The starting design is an antibody Fv, with a heavy chain (HC) and a light chain (LC), set against a META domain-containing protein from Corynebacterium, or possibly one domain of it. All structures and binding effects described here are computational predictions, with no experimental measurement behind them.

Target: MSDTSPDSPTDSPTDFTGTWVDPDGKGYLSFDGDGGITGSDACNGITTTYSVDGTTATVEPFPTTMMACGDGWSQWLLGVSTVELGDGALTVLGRDGEELGTLVPGSEPGDKPE

Starting design: VH: QVQLVQSGAEVKKPGSSVKVSCKASGDTFNSYYYSWVRQAPGQGLEWMGGILPLYDATNYAPKFQDTVTITADKSTNTVYMEMRSLRSEDTAVYYCASLDTDSDRKNALDPWGQGTLVTVSS VL: QSALTQPASVSGSPGQSITISCTGTSSDVGLLNFVSWYQQHPGKAPKLMIFDDSKRPSGVSNRFSGSKSGNTASLTISGLQVEDEADYYCSSLDFNNSETVFGGGTKLTVL

Backbone model:
């Protein structure tokens, strides 16, 4: 197998690598392709790890500060437990399997946050 | 506007567990982040962890990660802190305190509960 | 894991000004972040006096002021009164360890 997997058609879209943003806010998760996640709900930092099983990534519990973030607060990202890759987006699920929100491909909001 | 009322004092034996409650009164339970802070006799304040009930999002100080569980019951507007495997050095006053997440305040625990004395002795 | 250093005690006379310092580390944690100050009288819960470095909650006397420079935050109490005698704690957010930290506390005595 050249680079990733012998099951090419269904396994090719399972790459979580990259930055996934809340289209309705400033929150994001960046998957480094090596089991690491960085991100933010807008003002609270997220640093954690993930493991992949098919189109699902399980996100390890993580500590974070609990500041009130003003405009564009993607507060629901603080509850992330798993993400499901489908239709070019990540469906973000909480610890009880409830859908919290959707992340889409994008770039980190702003390059000089306050 | 929010008031935090904690459960009463407890006396426990080493090796047992305690579960302290913190009931929020007022109209905005889901918009608050709740912290637990303890204070051993004659000592300073020590942050243990907290919870955002809306998303069941918890955070623990590393020292407490293995022995403390923080939960919330949205139907009764109550936050709980359970500490397991109690030792005599866990004797302390345990405070809950809150932060209104709809405010623009970043580090502002206000208000605080009245505190709950937990005494661990054989 | 950062420690916040406060003097163990300070004292002043009624009418004077005093300052309580709170010094953090400058390692990967960086500067002190959104510092708050709490007053605690014996047997009572802490009370928020200053938040986000220098802001006062409604109902807190303007005799209390906060500032921050470098890795040191300061609480200044002007026009000192006997009821100001209490323990004072600083608090900061530690983004590297994603936790709230408190200083060791300062006992203020009004003589």
């Amino acid at each position: 197998m050249s680079d990733t997997s012998p099951d090419s058609p269904t396994d090719s879209p399972t790459d979580f690598t990259g930055t996934w943003v809340d289209p309705d806010g400033k929150g994001y998760l960046s998957f480094d392709g090596d089991g690491g996640i960085t991100g933010s709900d807008a003002c609270n930092g997220i640093t954690t790890t993930y493991s992949v099983d098919g189109t699902t990534a399980t996100v390890e519990p993580f500590p974070t500060t609990m500041m009130a973030c003003g405009d564009g607060w993607s507060q629901w990202l603080l509850g992330v437990s798993t993400v499901e890759l489908g239709d070019g987006a990540l469906t973000v699920l909480g610890r009880d399997g409830e859908e919290l929100g959707t992340l889409v491909p994008g770039s980190e909001p702003g390059d000089k946050p306050e | 506007q929010v008031q935090l009322v904690q459960s009463g004092a407890e006396v426990k034996k080493p090796g047992s567990s305690v579960k302290v409650s913190c009931k929020a009164s007022g109209d905005t339970f889901n918009s608050y982040y709740y912290s637990w802070v303890r204070q051993a006799p004659g000592q300073g304040l020590e942050w243990m962890g907290g919870i955002l009930p809306l998303y069941d999002a918890t955070n623990y100080a590393p020292k407490f990660q293995d022995t403390v569980t923080i939960t919330a019951d949205k139907s009764t507007n109550t936050v709980y802190m359970e500490m397991r495997s109690l030792r005599s050095e866990d004797t302390a006053v345990y405070y809950c305190a809150s932060l209104d997440t709809d405010s623009d305040r970043k580090n502002a625990l206000d208000p605080w509960g009245q505190g709950t004395l937990v005494t661990v002795s054989s | 894991q950062s420690a916040l250093t406060q003097p163990a005690s300070v004292s002043g006379s009624p009418g004077q000004s005093i300052t309580i310092s709170c010094t953090g580390t400058s390692s990967d944690v960086g500067l002190l972040n959104f510092v708050s100050w709490y007053q605690q009288h014996p047997g009572k819960a802490p009370k928020l006096m200053i938040f986000d470095d220098s802001k006062r909650p409604s109902g807190v006397s303007n005799r209390f002021s906060g500032s921050k420079s470098g890795n040191t935050a300061s609480l200044t109490i002007s026009g000192l009164q006997v009821e100001d005698e209490a323990d004072y704690y600083c608090s900061s957010l530690d983004f590297n360890n994603s936790e709230t930290v408190f200083g060791g506390g300062t006992k203020l005595t009004v003589l």

Residues are numbered sequentially along each chain, not by an antibody convention. The Fv sits across a target loop running from P63 to A68 and a nearby helix. Target M67 lies among LC F34, L93 and F95 and HC K106, while its neighbour M66 meets HC Y33. HC N59 hydrogen-bonds to the backbone of target T64, and HC T101 rests against target W73. From CDR-H2, HC L52, Y55 and A57 cover the helix at Q75, W76 and L78, and HC D56 reaches target R95.

## Step 1: LC 33 and 98

When LC N33->D and LC S98->L are applied together, predicted binding to the target strengthens, and this variant becomes the parent, the design on which further swaps are made. LC 33, in CDR-L1, has no stable contact as either residue. In CDR-L3, the serine lies against target P63 and T64, whereas the leucine meets only P63, a reasonable nonpolar partner. Elsewhere, HC Y33 gains a hydrogen bond to the backbone of target M67, HC Y55 reaches target G79, and HC A57 leaves target L78. Neither swap can be credited alone.

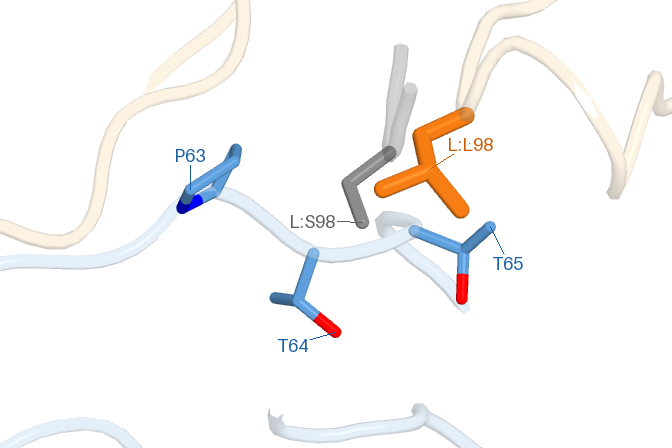
LC S98->L beside target P63, T64 and T65, with the old side chain in gray, the new one in orange and target residues in blue. Only one of the repeated predictions is pictured each time, with dashes for its possible hydrogen bonds; the text follows the consensus of the predictions, so the two can differ.

## Step 2: HC 33

It is through HC Y33->I that the binder is next modified, and its predicted affinity rises. The tyrosine, in CDR-H1, contacts target M66 and M67 and hydrogen-bonds to the M67 backbone; the isoleucine keeps only M66. Meanwhile HC A57 regains target L78, HC T101 reaches target A68, and HC Y55 leaves target G79. A compact aliphatic group may suit the methionine and let the surrounding loops settle, outweighing the lost bond. The swap is carried forward.

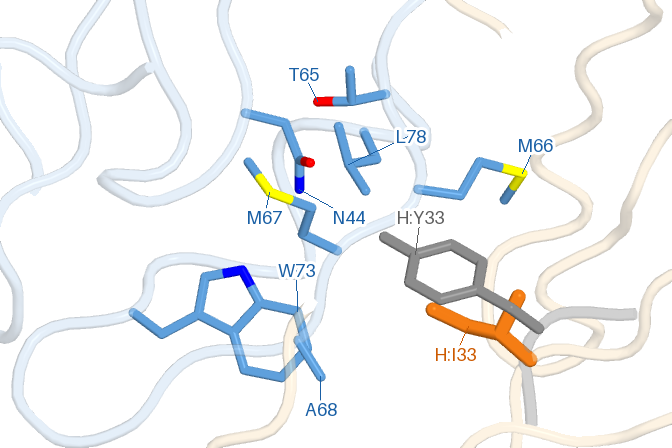
HC Y33->I with target M66, M67, A68 and nearby residues.

## Step 3: HC 57

HC A57->Y is likely, relative to the parent, to be highly beneficial for binding, and it is kept. The alanine, in CDR-H2, reaches only target L78. The tyrosine lies against F62, T64, M66 and L78 and hydrogen-bonds to the backbone of F62 and T64. It appears to fill a space between the target's loop and helix, with its ring among largely nonpolar side chains and its hydroxyl suited to the exposed backbone. In CDR-H3, HC L99 also gains target M67, and HC D104 gains target G70.

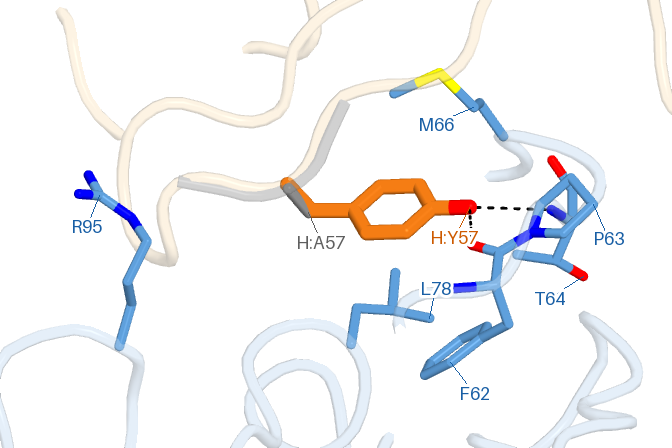
HC A57->Y among target F62, P63, T64, M66, L78 and R95.

## Step 4: HC 51

Judged against the parent, the HC I51->P variant's predicted hold on the target is far looser, and the parent stands. The isoleucine only grazes target M66, and with proline the complex cannot be modelled reliably. Proline restricts the backbone and lacks an amide hydrogen, so it may distort the base of CDR-H2, which presents HC L52, Y55 and Y57.

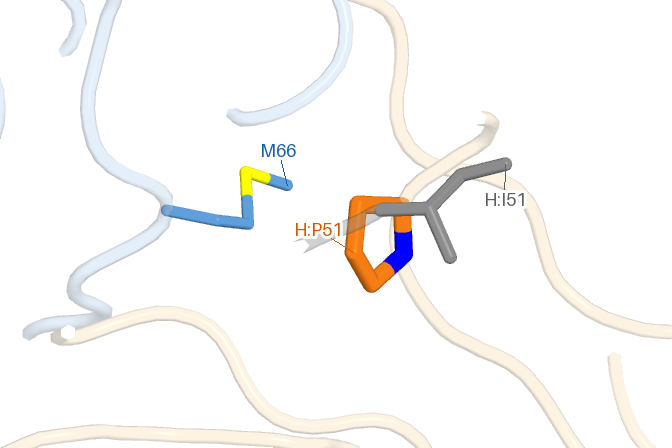
HC I51->P near target M66.

## Step 5: LC 98

When LC L98->A is introduced, the modelled complex is about as tight as before, and leucine stays. In these models both residues lie against target P63 and T64, so a methyl group seems sufficient here. This makes leucine's bulk an unlikely explanation for the gain in step 1.

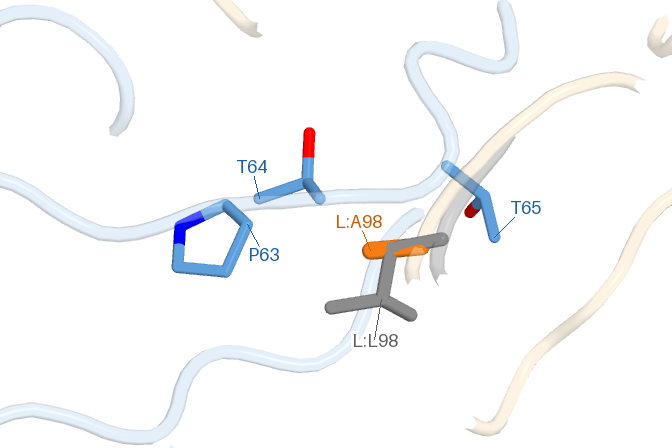
LC L98->A beside target P63, T64 and T65.

## Step 6: HC 99 and LC 95

When HC L99->E and LC F95->Y are applied, predicted binding weakens, and neither is kept. The leucine contacts target M67 and A68, while the glutamate merely brushes M66 and A68. At LC 95, tyrosine retains target T65 but loses M67. HC D104 also leaves target G70, though HC K106 gains a hydrogen bond to the backbone of target A68. Both swaps bring polar groups toward a nonpolar methionine, a plausible cost, but this step cannot separate them.

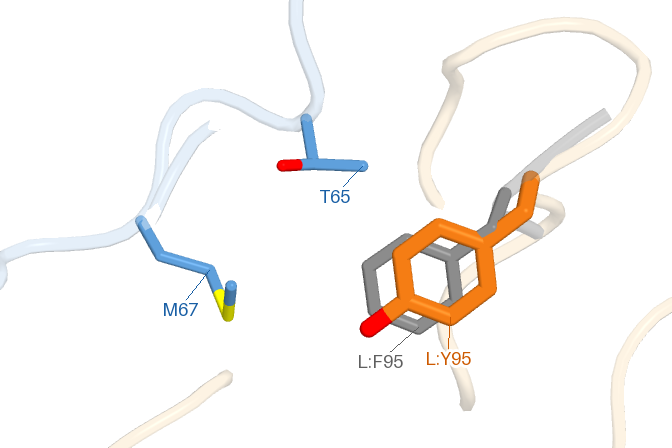
LC F95->Y beside target T65 and M67.

## Step 7: HC 50

With the binder modified through HC G50->V, its predicted affinity falls sharply, and the swap is dropped. The glycine makes only marginal contact with target M66, and the valine variant yields no trustworthy binding arrangement. The absence of a side chain may be what matters: a branched group could crowd M66 or the binder residues around it.

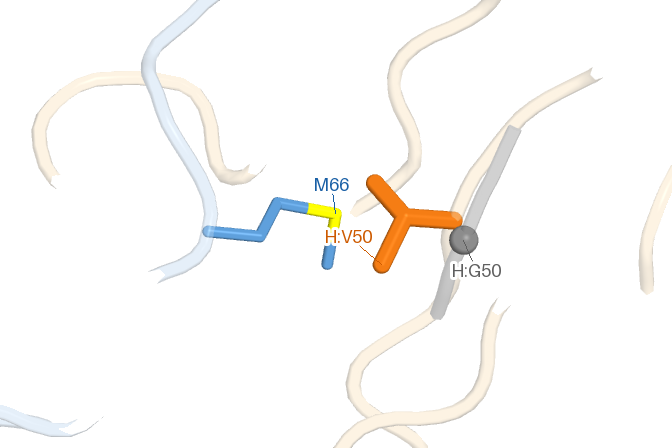
HC G50->V near target M66, with the variant laid onto the parent's pose.

## Step 8: HC 54 and 56

The pairing of HC L54->H with HC D56->Y is likely to be neutral for binding, and the parent is unchanged. Leucine and histidine alike only skim target Q75. The aspartate forms a salt bridge with target R95, whereas the tyrosine finds no lasting partner. HC L99 and D104 also lose target M67 and G70, respectively. The salt bridge may be worth little, as is common for solvent-exposed charge pairs, although compensation between the swaps cannot be excluded.

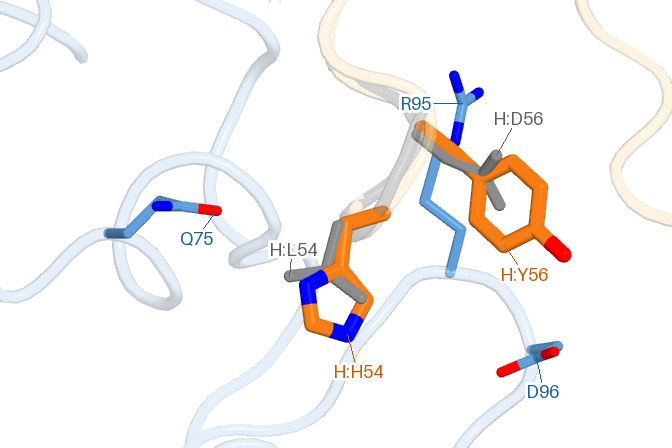
HC D56->Y and HC L54->H with target Q75, R95 and D96.

## Step 9: LC 95

Judged against the parent, the LC F95->Y variant's predicted hold is neither firmer nor looser, so phenylalanine remains. As in step 6, the tyrosine keeps target T65 and gives up M67, and HC L99 and D104 again lose target M67 and G70. Since these losses are tolerated here, the decline in step 6 points to HC L99->E, alone or in combination with the tyrosine.

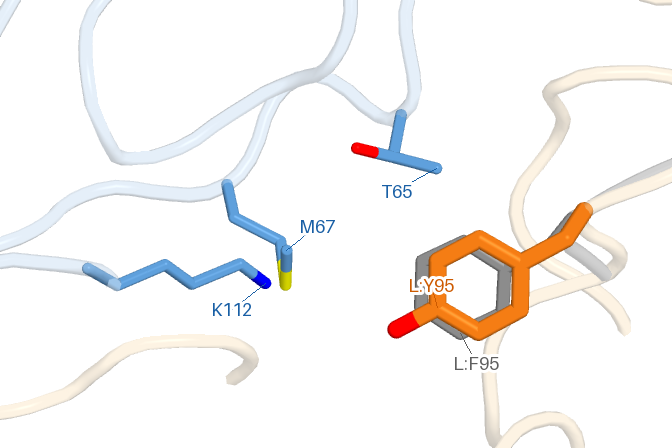
LC F95->Y with target T65, M67 and K112.

## Step 10: HC 55

When HC Y55->S is introduced, the complex is predicted to be weaker, and the swap is set aside. The tyrosine spans target Q75 and W76 in the helix and L100 on a strand; the serine reaches only W76. HC L54 closes on target Q75 and HC K106 hydrogen-bonds to the backbone of target A68, but HC L99 loses target M67 and A68. A small polar side chain probably cannot replace the ring's broad coverage.

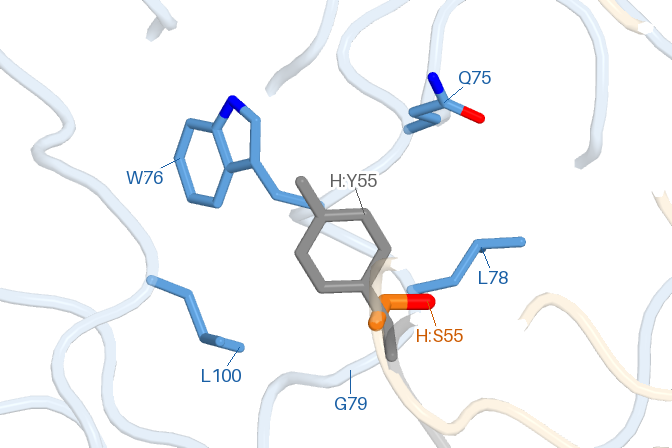
HC Y55->S with target Q75, W76, L78, G79 and L100.

## Step 11: HC 103

When HC S103->G is applied, binding should persist essentially unchanged, and the parent is retained. The serine, in CDR-H3, has no consistent target contact, and the glycine just brushes target A68. This side chain seems to contribute little to the interface.

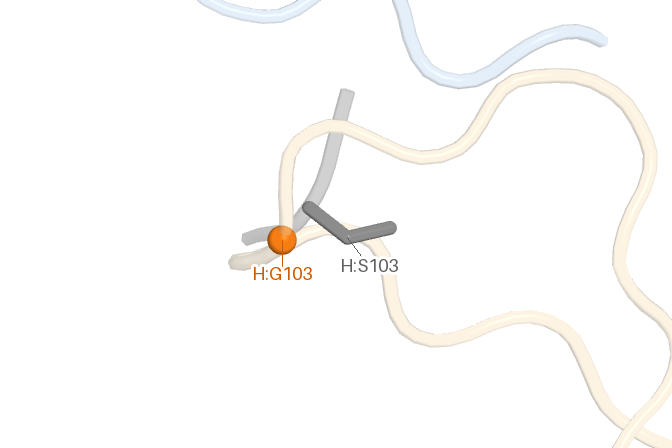
HC S103->G, with no target residue close enough to be drawn.

## Step 12: HC 52

It is through HC L52->W that the binder is modified here, and its predicted affinity falls, so leucine is kept. The leucine rests on target Q75. The tryptophan adds W73 and L78, and HC Y55 gains a hydrogen bond to target Q75. These added contacts do not explain the decline, though the bulky indole may fit only with strain.

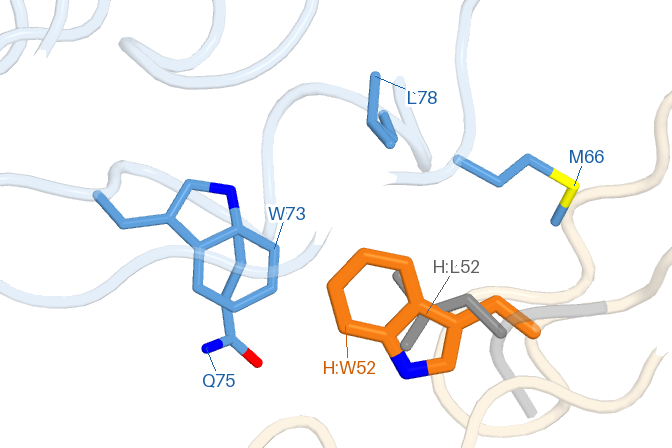
HC L52->W among target M66, W73, Q75 and L78.

## Step 13: HC 99

HC L99->V is likely, relative to the parent, to be neutral for binding, and it is not adopted. The shorter valine gives up leucine's contact with target M67 and hardly reaches A68, while LC F95 also loses M67. Reduced contact at HC 99 thus seems tolerable, suggesting that glutamate's charge was the difficulty in step 6.

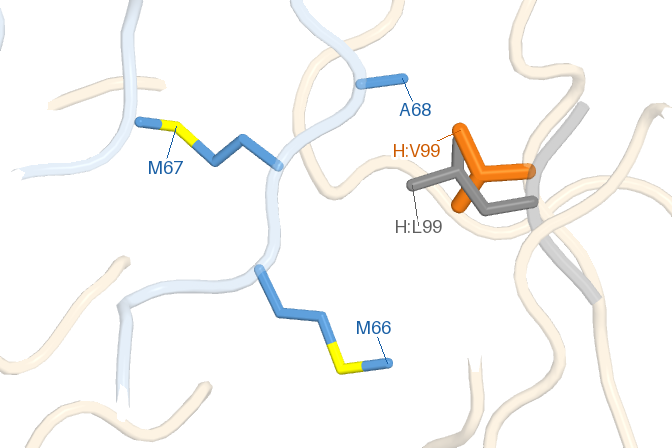
HC L99->V beside target M66, M67 and A68.

## Step 14: HC 33 and 104

Judged against the parent, the variant with HC I33->V and HC D104->R has a far looser predicted hold, and neither swap is kept. Valine, like isoleucine, contacts target M66. The aspartate lies against target C69 and G70, whereas the arginine makes only glancing contact with A68, G70 and E114, and HC L99 loses target M67. A long cationic side chain may unsettle CDR-H3, but the smaller residue at HC 33 could also contribute.

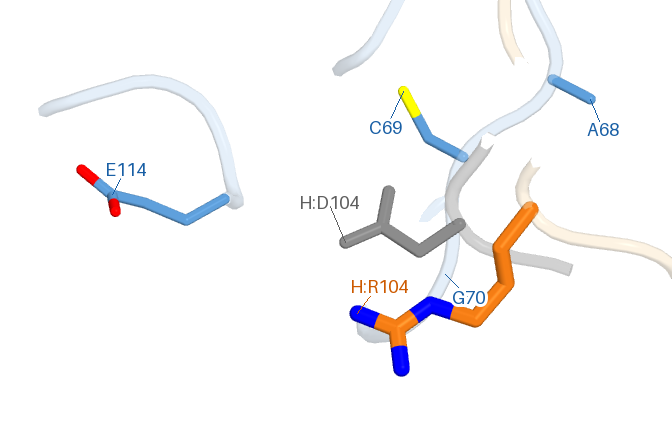
HC D104->R with target A68, C69, G70 and E114.

## What the target favors

The best design is the one formed in step 3, carrying LC N33->D, LC S98->L, HC Y33->I and HC A57->Y. Its interface is modelled with confidence, and it is predicted to bind far better than the starting design.

Final design: VH: QVQLVQSGAEVKKPGSSVKVSCKASGDTFNSYIYSWVRQAPGQGLEWMGGILPLYDYTNYAPKFQDTVTITADKSTNTVYMEMRSLRSEDTAVYYCASLDTDSDRKNALDPWGQGTLVTVSS VL: QSALTQPASVSGSPGQSITISCTGTSSDVGLLDFVSWYQQHPGKAPKLMIFDDSKRPSGVSNRFSGSKSGNTASLTISGLQVEDEADYYCSSLDFNNLETVFGGGTKLTVL

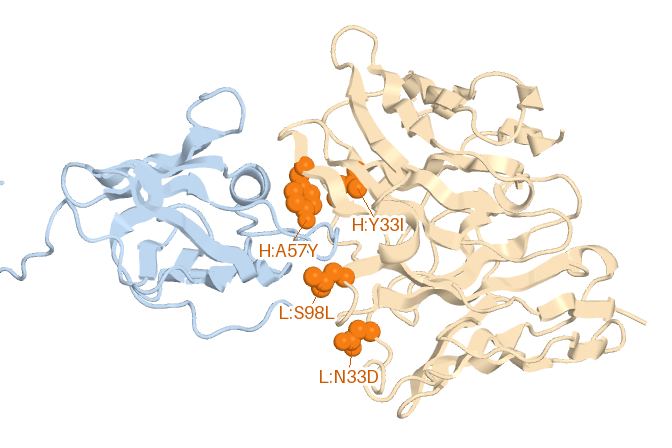
The whole final complex, with the target in pale blue, the binder in pale orange and side chains that differ from the start as orange spheres.

The predictions favor a binder that surrounds the target's two loop methionines with mostly nonpolar surface while CDR-H2 covers the helix. The largest gain comes from tyrosine at HC 57, which joins contact with target F62, M66 and L78 to backbone hydrogen bonds. Isoleucine is preferred to tyrosine at HC 33, a broad ring to serine at HC 55, and leucine to tryptophan at HC 52. HC N59 and K106 and LC F34 and L93 line the target loop in both the starting and final designs, but their requirements are untested.

There is latitude at LC 95, LC 98 and HC 103, probably at HC 54 and 56, and for a smaller aliphatic residue at HC 99. The predictions argue against replacing HC G50 with valine or HC I51 with proline, although both residues scarcely meet the target. They also disfavor glutamate at HC 99, at least alongside LC Y95, and the combination of valine at HC 33 with arginine at HC 104.